Student: A tryptophan sits on one helix of our target, among tyrosines and basic loops. The target is a DUF4468 domain-containing protein from Bacteroidetes bacterium 46-16, possibly just one domain of it.

Target sequence: MKQSIITLLLVALSIFSAGQEYTLPFDPSTHKVNYTDVVEAQGAARKALYENGKKWILTKNSSTNPYSVSFDNEADGTVTGKGTFMLSGDRRNYVVRFTINIETKEGKYRYSFTDFIIQYQTEAEYHSGGYGMWRHTTHTDAQNLEYGLETFYPSRLEGRKPSIKWYEEINKKSFQQIDQTMQSLVGSLKQAMIVRKDW

Starting nanobody, numbered sequentially rather than by an antibody scheme: EVQLVESGGGLVQPGGSLRLSCTTSTSIFNLLIVGWYRQAPGKQRELVASIELFGYTDYADSMKGRFTISRDNARNTVFLEMNNLTTEDTAVYYCNAIEAREGKPGREYWGQGTQVTVSS

Backbone model:
């Protein structure tokens, strides 16, 4: 009898985040969002699990959503990769980057999706005002904006003016999309990790 | 410590335009939610516009379409473009910043204010 006690503890601690409409799995010991579990795969050889995990990362790769293996060690049965997905906002799309860890043993494996970074590339902007000799033009350069997900989750902005409530509402919608996407990716990984004996 | 310096205020005729700037030298500028507030004599300070870390903006209803807030993290500066000004826009304009980084509720900072006067 084996239990995923670590996952249950992480989810329970995430629930303690006051005021959150949607809860992400937050690990207080690392202060990071982490989608992780140990999965029993009775009868599956470690090598098959390792190869399936590595193949899953490589098959997810696309021009719009890059995935890659950044490190693997067959002797230890470990694979570390990077993945991305698009996060749709009201008027913008963000790129979310994350780290994938897969650890395999005979008859079981652990996965971890963590190190989430939200990225947005701004456009150069020009703003004009004034008239005649008082005319002016403001130029802002294109900027690559990157923030760790933990900058926004759990929310720590309280007791602020109405503009903050608007900001929090946008973040809540983003957290829903992140969680839905990650649940789908976890499901996709679990399906790929099934070792069949079909000859 | 964050210190906010406003500039760009002055006297302008109705229908005219001004650009306000809020500048700081802090290394954490990219973690600031920045807003412009204004206070006319005898009135409460009110939000004009704000801009958050990813550049989302919010405007008070009466300023929509006339005012534009923008930020340039490379210059540690937030701009407020004010067009079609009326005498009702006469006020001291204050830059406000709130830290959005991890930890206790973000610290709030205020600039000294810059006077905008709209009169014939």
């Amino acid at each position: 009898m084996k239990q995923s006690i670590i996952t249950l503890l992480l989810v329970a601690l995430s629930i303690f985040s006051a005021g959150q409409e949607y809860t992400l799995p937050f690990d207080p010991s690392t202060h990071k969002v982490n989608y992780t579990d140990v999965v029993e795969a009775q009868g599956a050889a470690r090598k098959a699990l390792y190869e399936n995990g590595k193949k899953w990362i490589l098959t997810k790769n696309s021009s719009t959503n890059p995935y890659s293996v950044s490190f693997d060690n067959e002797a230890d049965g470990t694979v570390t990769g990077k993945g991305t997905f698009m996060l749709s906002g009201d008027r913008r799309n963000y790129v979310v980057r994350f780290t994938i860890n897969i650890e395999t043993k005979e008859g079981k494996y652990r996965y971890s999706f963590t190190d989430f970074i939200i990225q947005y590339q701004t456009e150069a902007e020009y703003h004009s005002g004034g008239y005649g000799m008082w005319r002016h033009t403001t130029h802002t350069d294109a900027q690559n904006l990157e923030y760790g997900l933990e900058t926004f989750y759990p929310s720590r902005l309280e007791g602020r003016k109405p503009s903050i409530k608007w900001y929090e509402e946008i973040n809540k919608k983003s957290f829903q999309q992140i969680d839905q996407t990650m649940q789908s990716l976890v499901g996709s990984l679990k399906q790929a990790m099934i070792v069949r004996k079909d000859w | 410590e964050v210190q906010l310096v406003e500039s760009g205020g002055g006297l302008v005729q109705p229908g005219g335009s001004l650009r306000l700037s809020c500048t700081t030298s802090t290394s954490i500028f990219n973690l600031l939610i920045v807003g412009w507030y204004r206070q006319a004599p005898g009135k409460q300070r009110e939000l004009v516009a704000s801009i958050e870390l990813f550049g989302y903006t919010d405007y008070a209803d009466s300023m929509k379409g006339r005012f534009t807030i923008s930020r340039d993290n490379a210059r540690n500066t937030v701009f407020l473009e004010m067009n079609n000004l009326t005498t009702e826009d006469t006020a001291v304009y204050y830059c406000n910043a709130i830290e959005a980084r991890e930890g206790k509720p973000g610290r709030e900072y205020w600039g000294q204010g810059t006077q905008v006067t709209v009169s014939s």

Tutor: All the structures and binding effects we discuss are computed, not measured. The starting nanobody has no reliable placement on the target, and it is our initial working design.

Student: Would E52W, in the binder's CDR2, help or hurt?

Tutor: Hurt, by prediction. It trades an acid for a bulky aromatic, but neither version docks convincingly, so no contact explains the result.

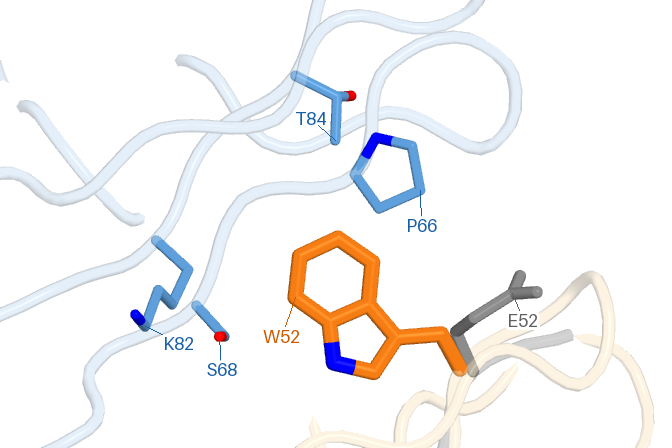
E52W near target P66, S68, K82 and T84, with the old side chain gray, the new one orange and target residues blue. Each close-up shows one of several predicted models, with close polar atoms joined by dashes; the text follows the consensus of the predictions, so the two can differ.

Student: Weaker or stronger with L31W/I33E in CDR1?

Tutor: Predicted weaker. One aliphatic side chain becomes aromatic and another becomes charged. Placement remains uncertain, so neither can be singled out.

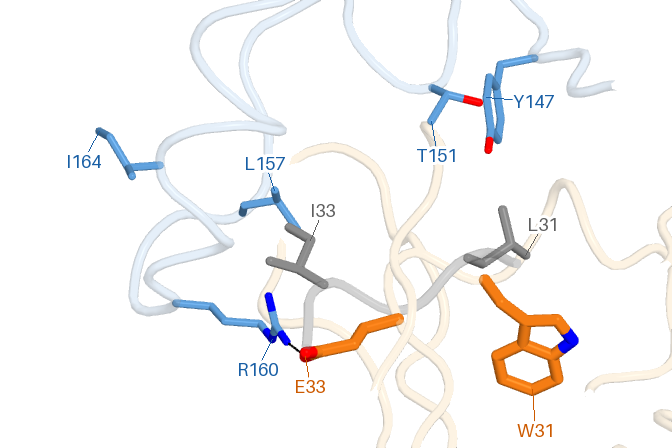
L31W/I33E with target Y147, T151, L157, R160 and I164.

Student: Is E102L/G106D, in CDR3, an improvement?

Tutor: No, a predicted regression. The loop loses an acid at one position and gains one at another, still without a dependable interface to interpret.

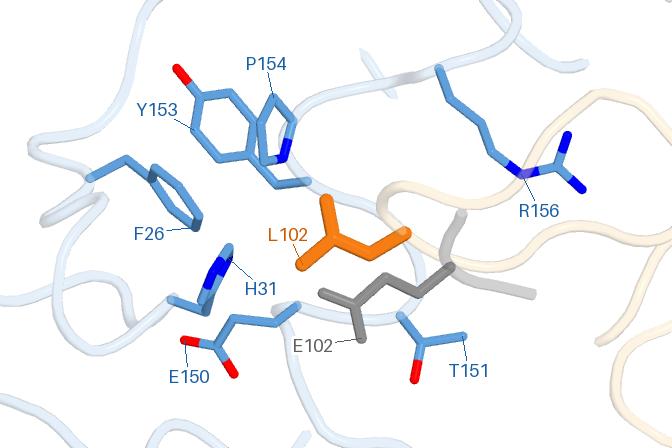
E102L with target H31, E150, T151 and R156.

Student: Would Y56W, in CDR2, strengthen the grip?

Tutor: No, it is expected to weaken it. The larger ring also leaves the binding mode unresolved, so we keep the starting sequence.

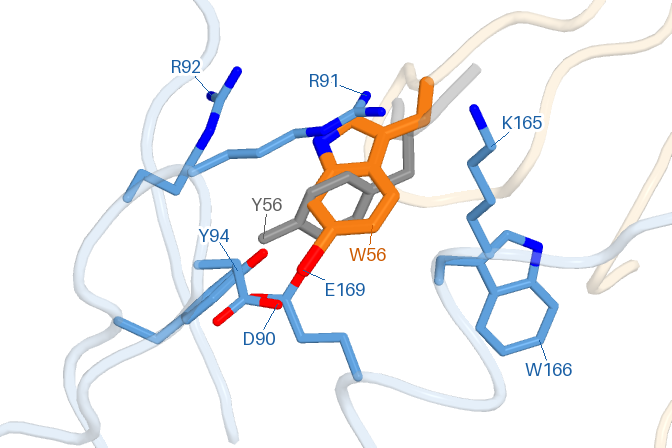
Y56W with target D90, R91, R92 and W166.

Student: Should I33L/G106F go into affinity maturation?

Tutor: Yes, predicted binding rises sharply, and a definite interface appears. Binder L33 rests against target S163, W166 and Y167, while binder F106 meets target R156 and L157. A ring in place of glycine plausibly gives CDR3 a nonpolar anchor, though the two replacements share the credit. This becomes the working design.

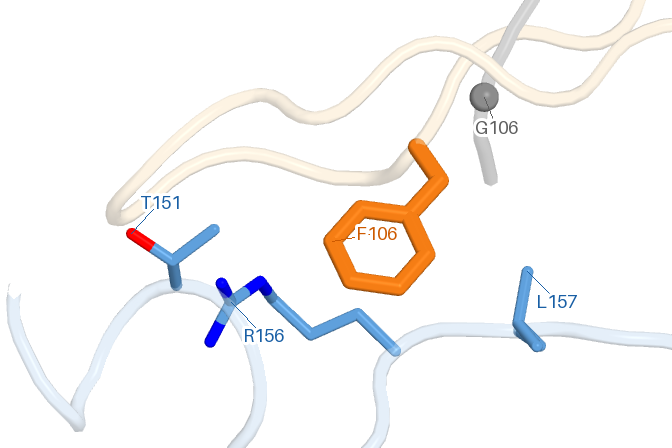
G106F with target T151, R156 and L157.

Student: Does L33S/E102L help or hurt?

Tutor: It hurts badly in the prediction, and the docking becomes unreliable. Binder E102 lies near target E150, so removing that like charge might look useful. But serine also gives up the leucine's nonpolar surface against target W166 and Y167. That may be the cost, though this pair cannot establish it.

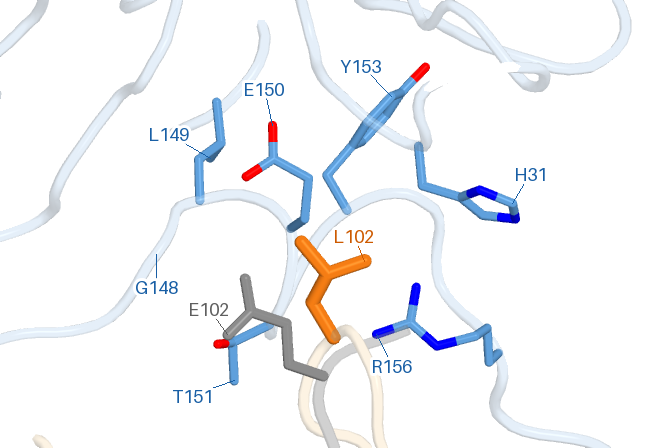
E102L with target E150, T151, Y153 and R156.

Student: Is the binder weaker or stronger with F54P in CDR2?

Tutor: Much weaker, as modelled, with no clear placement. Binder F54 touches target Y120 and F152, and its backbone hydrogen-bonds to Y120. Proline removes the aromatic ring, lacks a backbone NH and constrains the loop; any of these could matter.

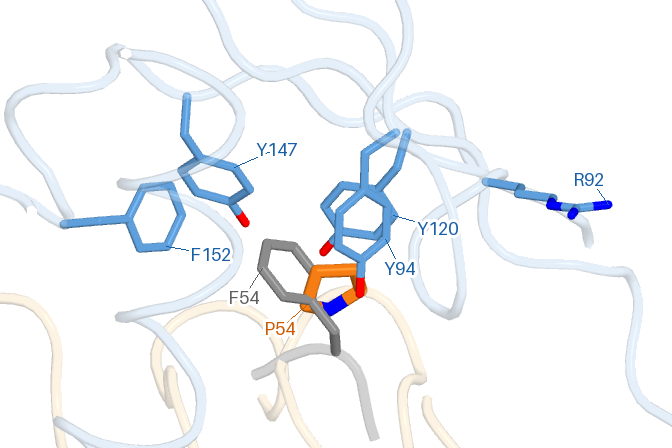
F54P with target R92, Y94, Y120, Y147 and F152.

Student: Does Y56L improve binding?

Tutor: Yes, a predicted improvement. The binder's tyrosine touches target R91 and W166 and hydrogen-bonds to the R91 backbone. Leucine gives up that bond but stays against W166 and meets D90. Elsewhere, binder L33 gains target I164, and binder E102 leaves target E150. With tryptophan faring worse earlier, a smaller nonpolar side chain may fit better here. Y56L joins the working design.

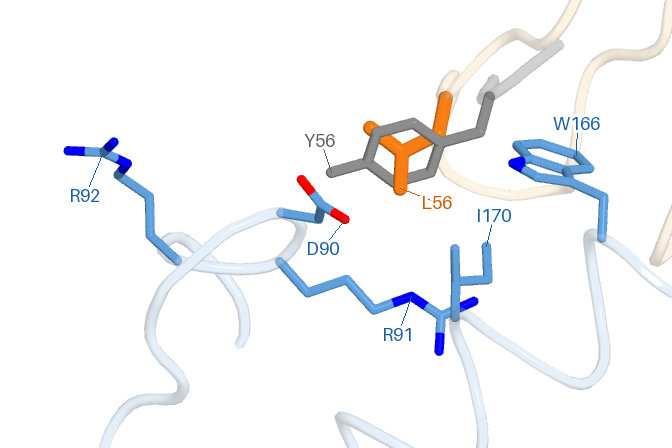
Y56L with target D90, R91, R92, W166 and I170.

Student: Would L32T, in CDR1, tighten the hold?

Tutor: No, it is predicted to loosen it greatly, leaving the pose in doubt. Binder L32 lies against target F152 and Y167. Threonine is shorter and more polar, so it probably covers those rings poorly.

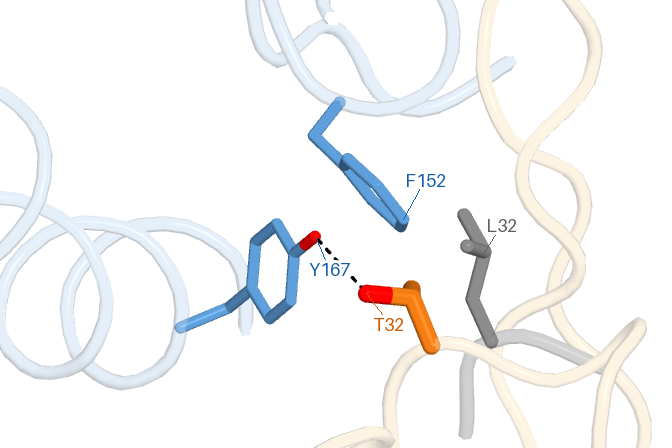
L32T with target F152 and Y167.

Student: Is L33I/A100L worth taking into maturation?

Tutor: Yes, it seems to boost computed binding. In CDR3, binder A100 only grazes target T151, whereas L100 reaches F152, L157 and Y167. The restored binder I33 keeps target I164 and Y167 but not S163 or W166.

The pose also shifts. Binder F29 loses target T122, L145 and Y147, while the binder's N30 backbone and L31 take up Y147, and its framework R19 hydrogen-bonds to target T138. Filling a hydrophobic patch with L100 is a plausible explanation, but it is not isolated. Both replacements enter the working design.

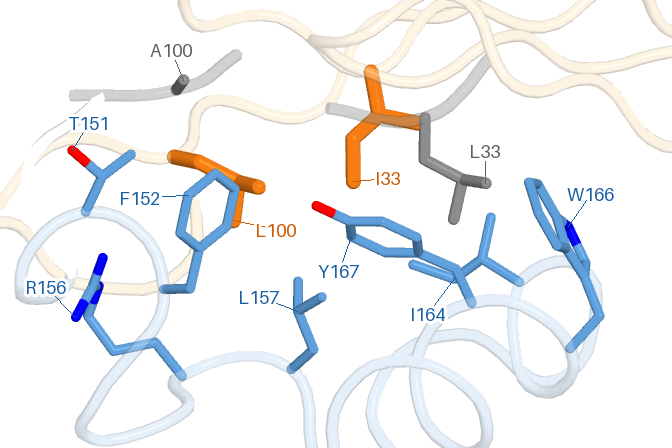
L33I/A100L with target T151, F152, L157, I164, W166 and Y167.

Student: Would G55R, in CDR2, help or hurt?

Tutor: Neither, really, by prediction. The binder's glycine just brushes target R92. Arginine forms a salt bridge with target E125 and hydrogen-bonds to T122, T140 and the backbones of E123 and D141. However, binder E52 loses its salt bridge with target R92, which may cancel the gains. We keep glycine.

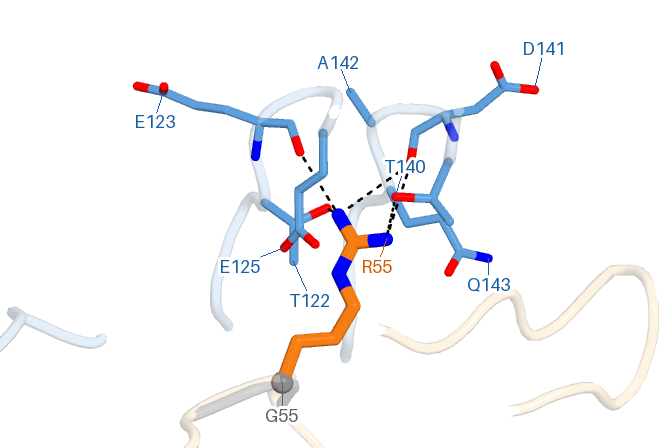
G55R with target T122, E123, E125, T140 and D141.

Student: Weaker or stronger with F54S/D58R, both in CDR2?

Tutor: Far weaker in the prediction, with no trustworthy pose. Binder F54 now nestles among target Y94, I118, Y120, L145, Y147 and F152, its backbone bonded to R92. Serine could hardly fill that pocket. Yet binder D58, which touches target W166, reverses charge too, so the cause is not separable.

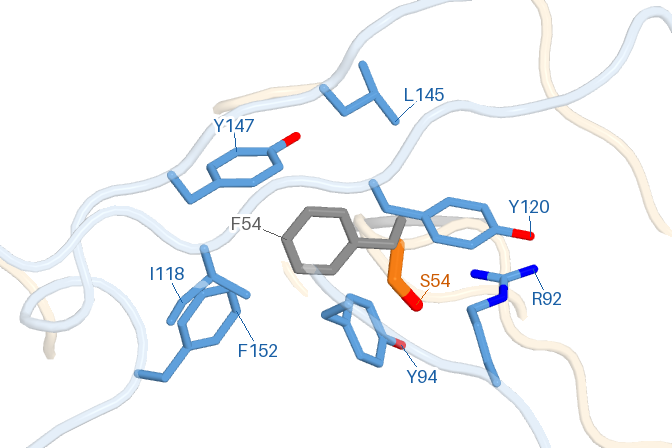
F54S with target Y94, I118, Y120, L145, Y147 and F152.

Student: Does F54M/R101K represent an improvement?

Tutor: No, a large predicted regression. Methionine keeps most of the pocket contacts but loses target L145 and the backbone bond to R92. Binder R101 skims target R156, and lysine finds no steady partner. Binder L100 also loses target F152 and L157, despite new contacts elsewhere, such as binder L56 with target I170. I suspect the pocket prefers a rigid ring to a flexible chain, though R101K may contribute.

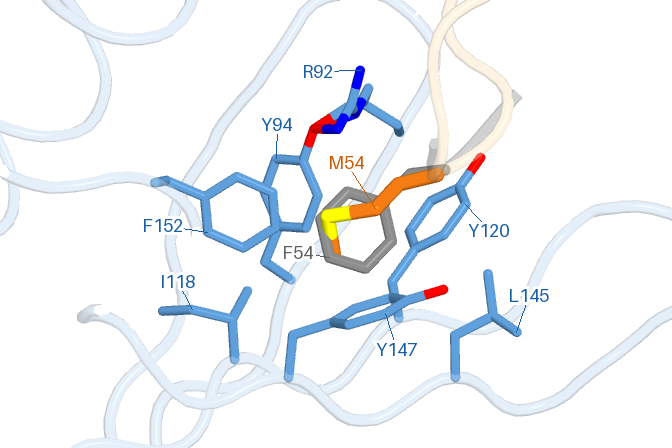
F54M with target R92, Y94, Y120, L145, Y147 and F152.

Student: Would I33V/G55L strengthen the grip?

Tutor: No, the modelled grip is much weaker and the placement uncertain. Valine shortens the binder side chain facing target I164 and Y167, while leucine adds bulk near target R92. Arginine is tolerated at binder position 55, so size alone is a poor explanation there. The contacts do not settle which replacement matters.

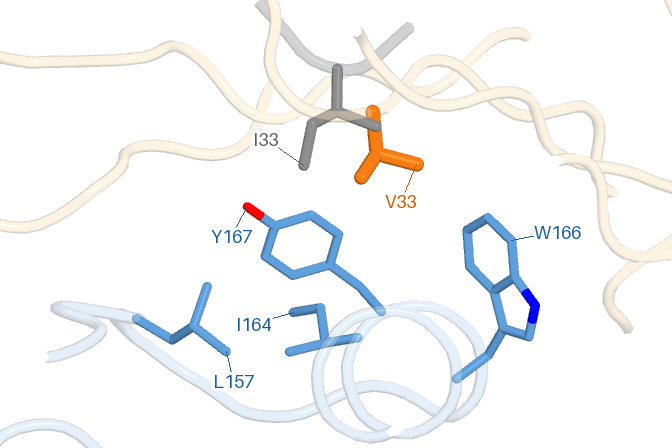
I33V with target L157, I164, W166 and Y167.

Student: Should E52K/T57F, in CDR2, go forward?

Tutor: No, it seems to undermine predicted binding severely, and no convincing pose remains. Binder E52 pairs with target R92 and touches W166 and Y167; lysine would put like charges together. Binder T57 bonds to target R91 through its backbone, which a bulky ring might displace. Either could be responsible.

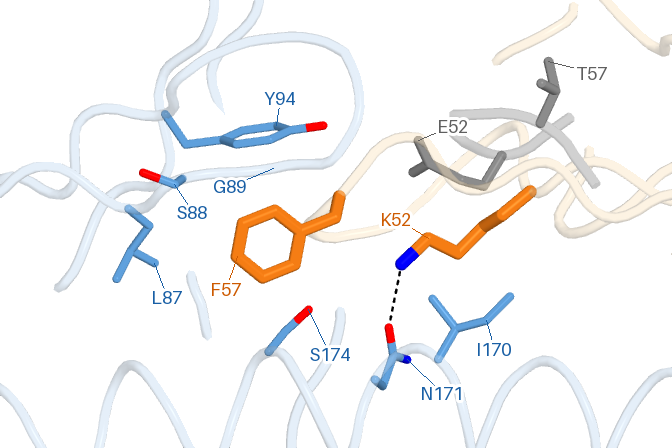
E52K/T57F with target L87, S88, G89, Y94 and I170.

Student: Does F106K help or hurt?

Tutor: It hurts greatly, according to the prediction. Binder F106 lies against target L157 and R160, but lysine holds no steady contact. Binder L47 also loses target S163, and binder S50 and D58 lose target W166. This single replacement supports the ring's importance, probably because it covers nonpolar surface without bringing positive charge to a basic loop.

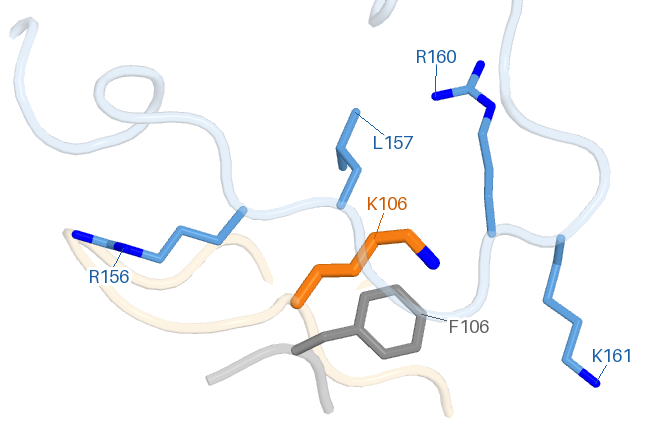
F106K with target R156, L157, R160 and K161.

Student: And is L31N/L100E weaker or stronger?

Tutor: Predicted far weaker, with the docking unresolved. Binder L31 sits against target Y147, and binder L100 against F152, L157 and Y167. An amide and an acid would both be costly to bury there, though their effects cannot be separated.

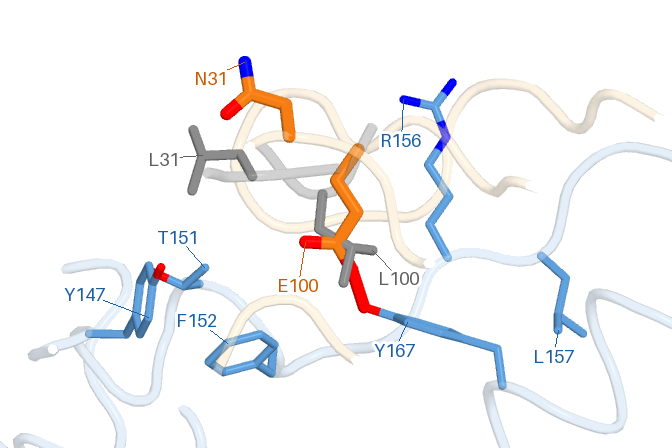
L31N/L100E with target Y147, F152, L157 and Y167.

Student: Which design comes out best overall?

Tutor: The working design carrying Y56L/A100L/G106F, with position 33 back at its original isoleucine. It is predicted to bind far better than the start, with a confidently modelled interface.

Final sequence: EVQLVESGGGLVQPGGSLRLSCTTSTSIFNLLIVGWYRQAPGKQRELVASIELFGLTDYADSMKGRFTISRDNARNTVFLEMNNLTTEDTAVYYCNAIELREGKPFREYWGQGTQVTVSS

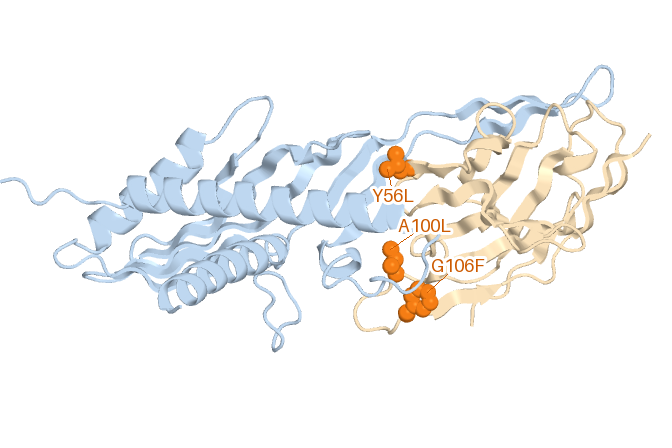
The final complex, with the target pale blue, the binder pale orange and side chains that differ from the start as orange spheres.

Student: So what does this target want from a binder?

Tutor: The predictions favor nonpolar side chains against its aromatic and aliphatic surface. Binder F54 fills the pocket lined by target Y94, Y120, Y147 and F152, and binder F106 covers target L157 and R160. Single replacements support both rings, along with leucine at binder position 32 and leucine at 56, beside target W166. Binder L31, I33 and L100 suit the stretch across target Y147, F152, I164 and Y167, although their evidence comes from paired replacements.

Polar contacts surround that core. Binder E52 and E108 form salt bridges with target R92 and K161, the CDR1 and CDR2 backbones bond to target Y147, R91 and R92, and binder framework residues R19 and E81 bond to target T138. Those are features of the model, mostly untested individually.

The predictions argue against shrinking the nonpolar anchors or making them polar, against proline at binder position 54, and against positive charge facing the target's basic loops. They also give no reward for extra hydrogen bonds at position 55 when an existing salt bridge is lost along the way.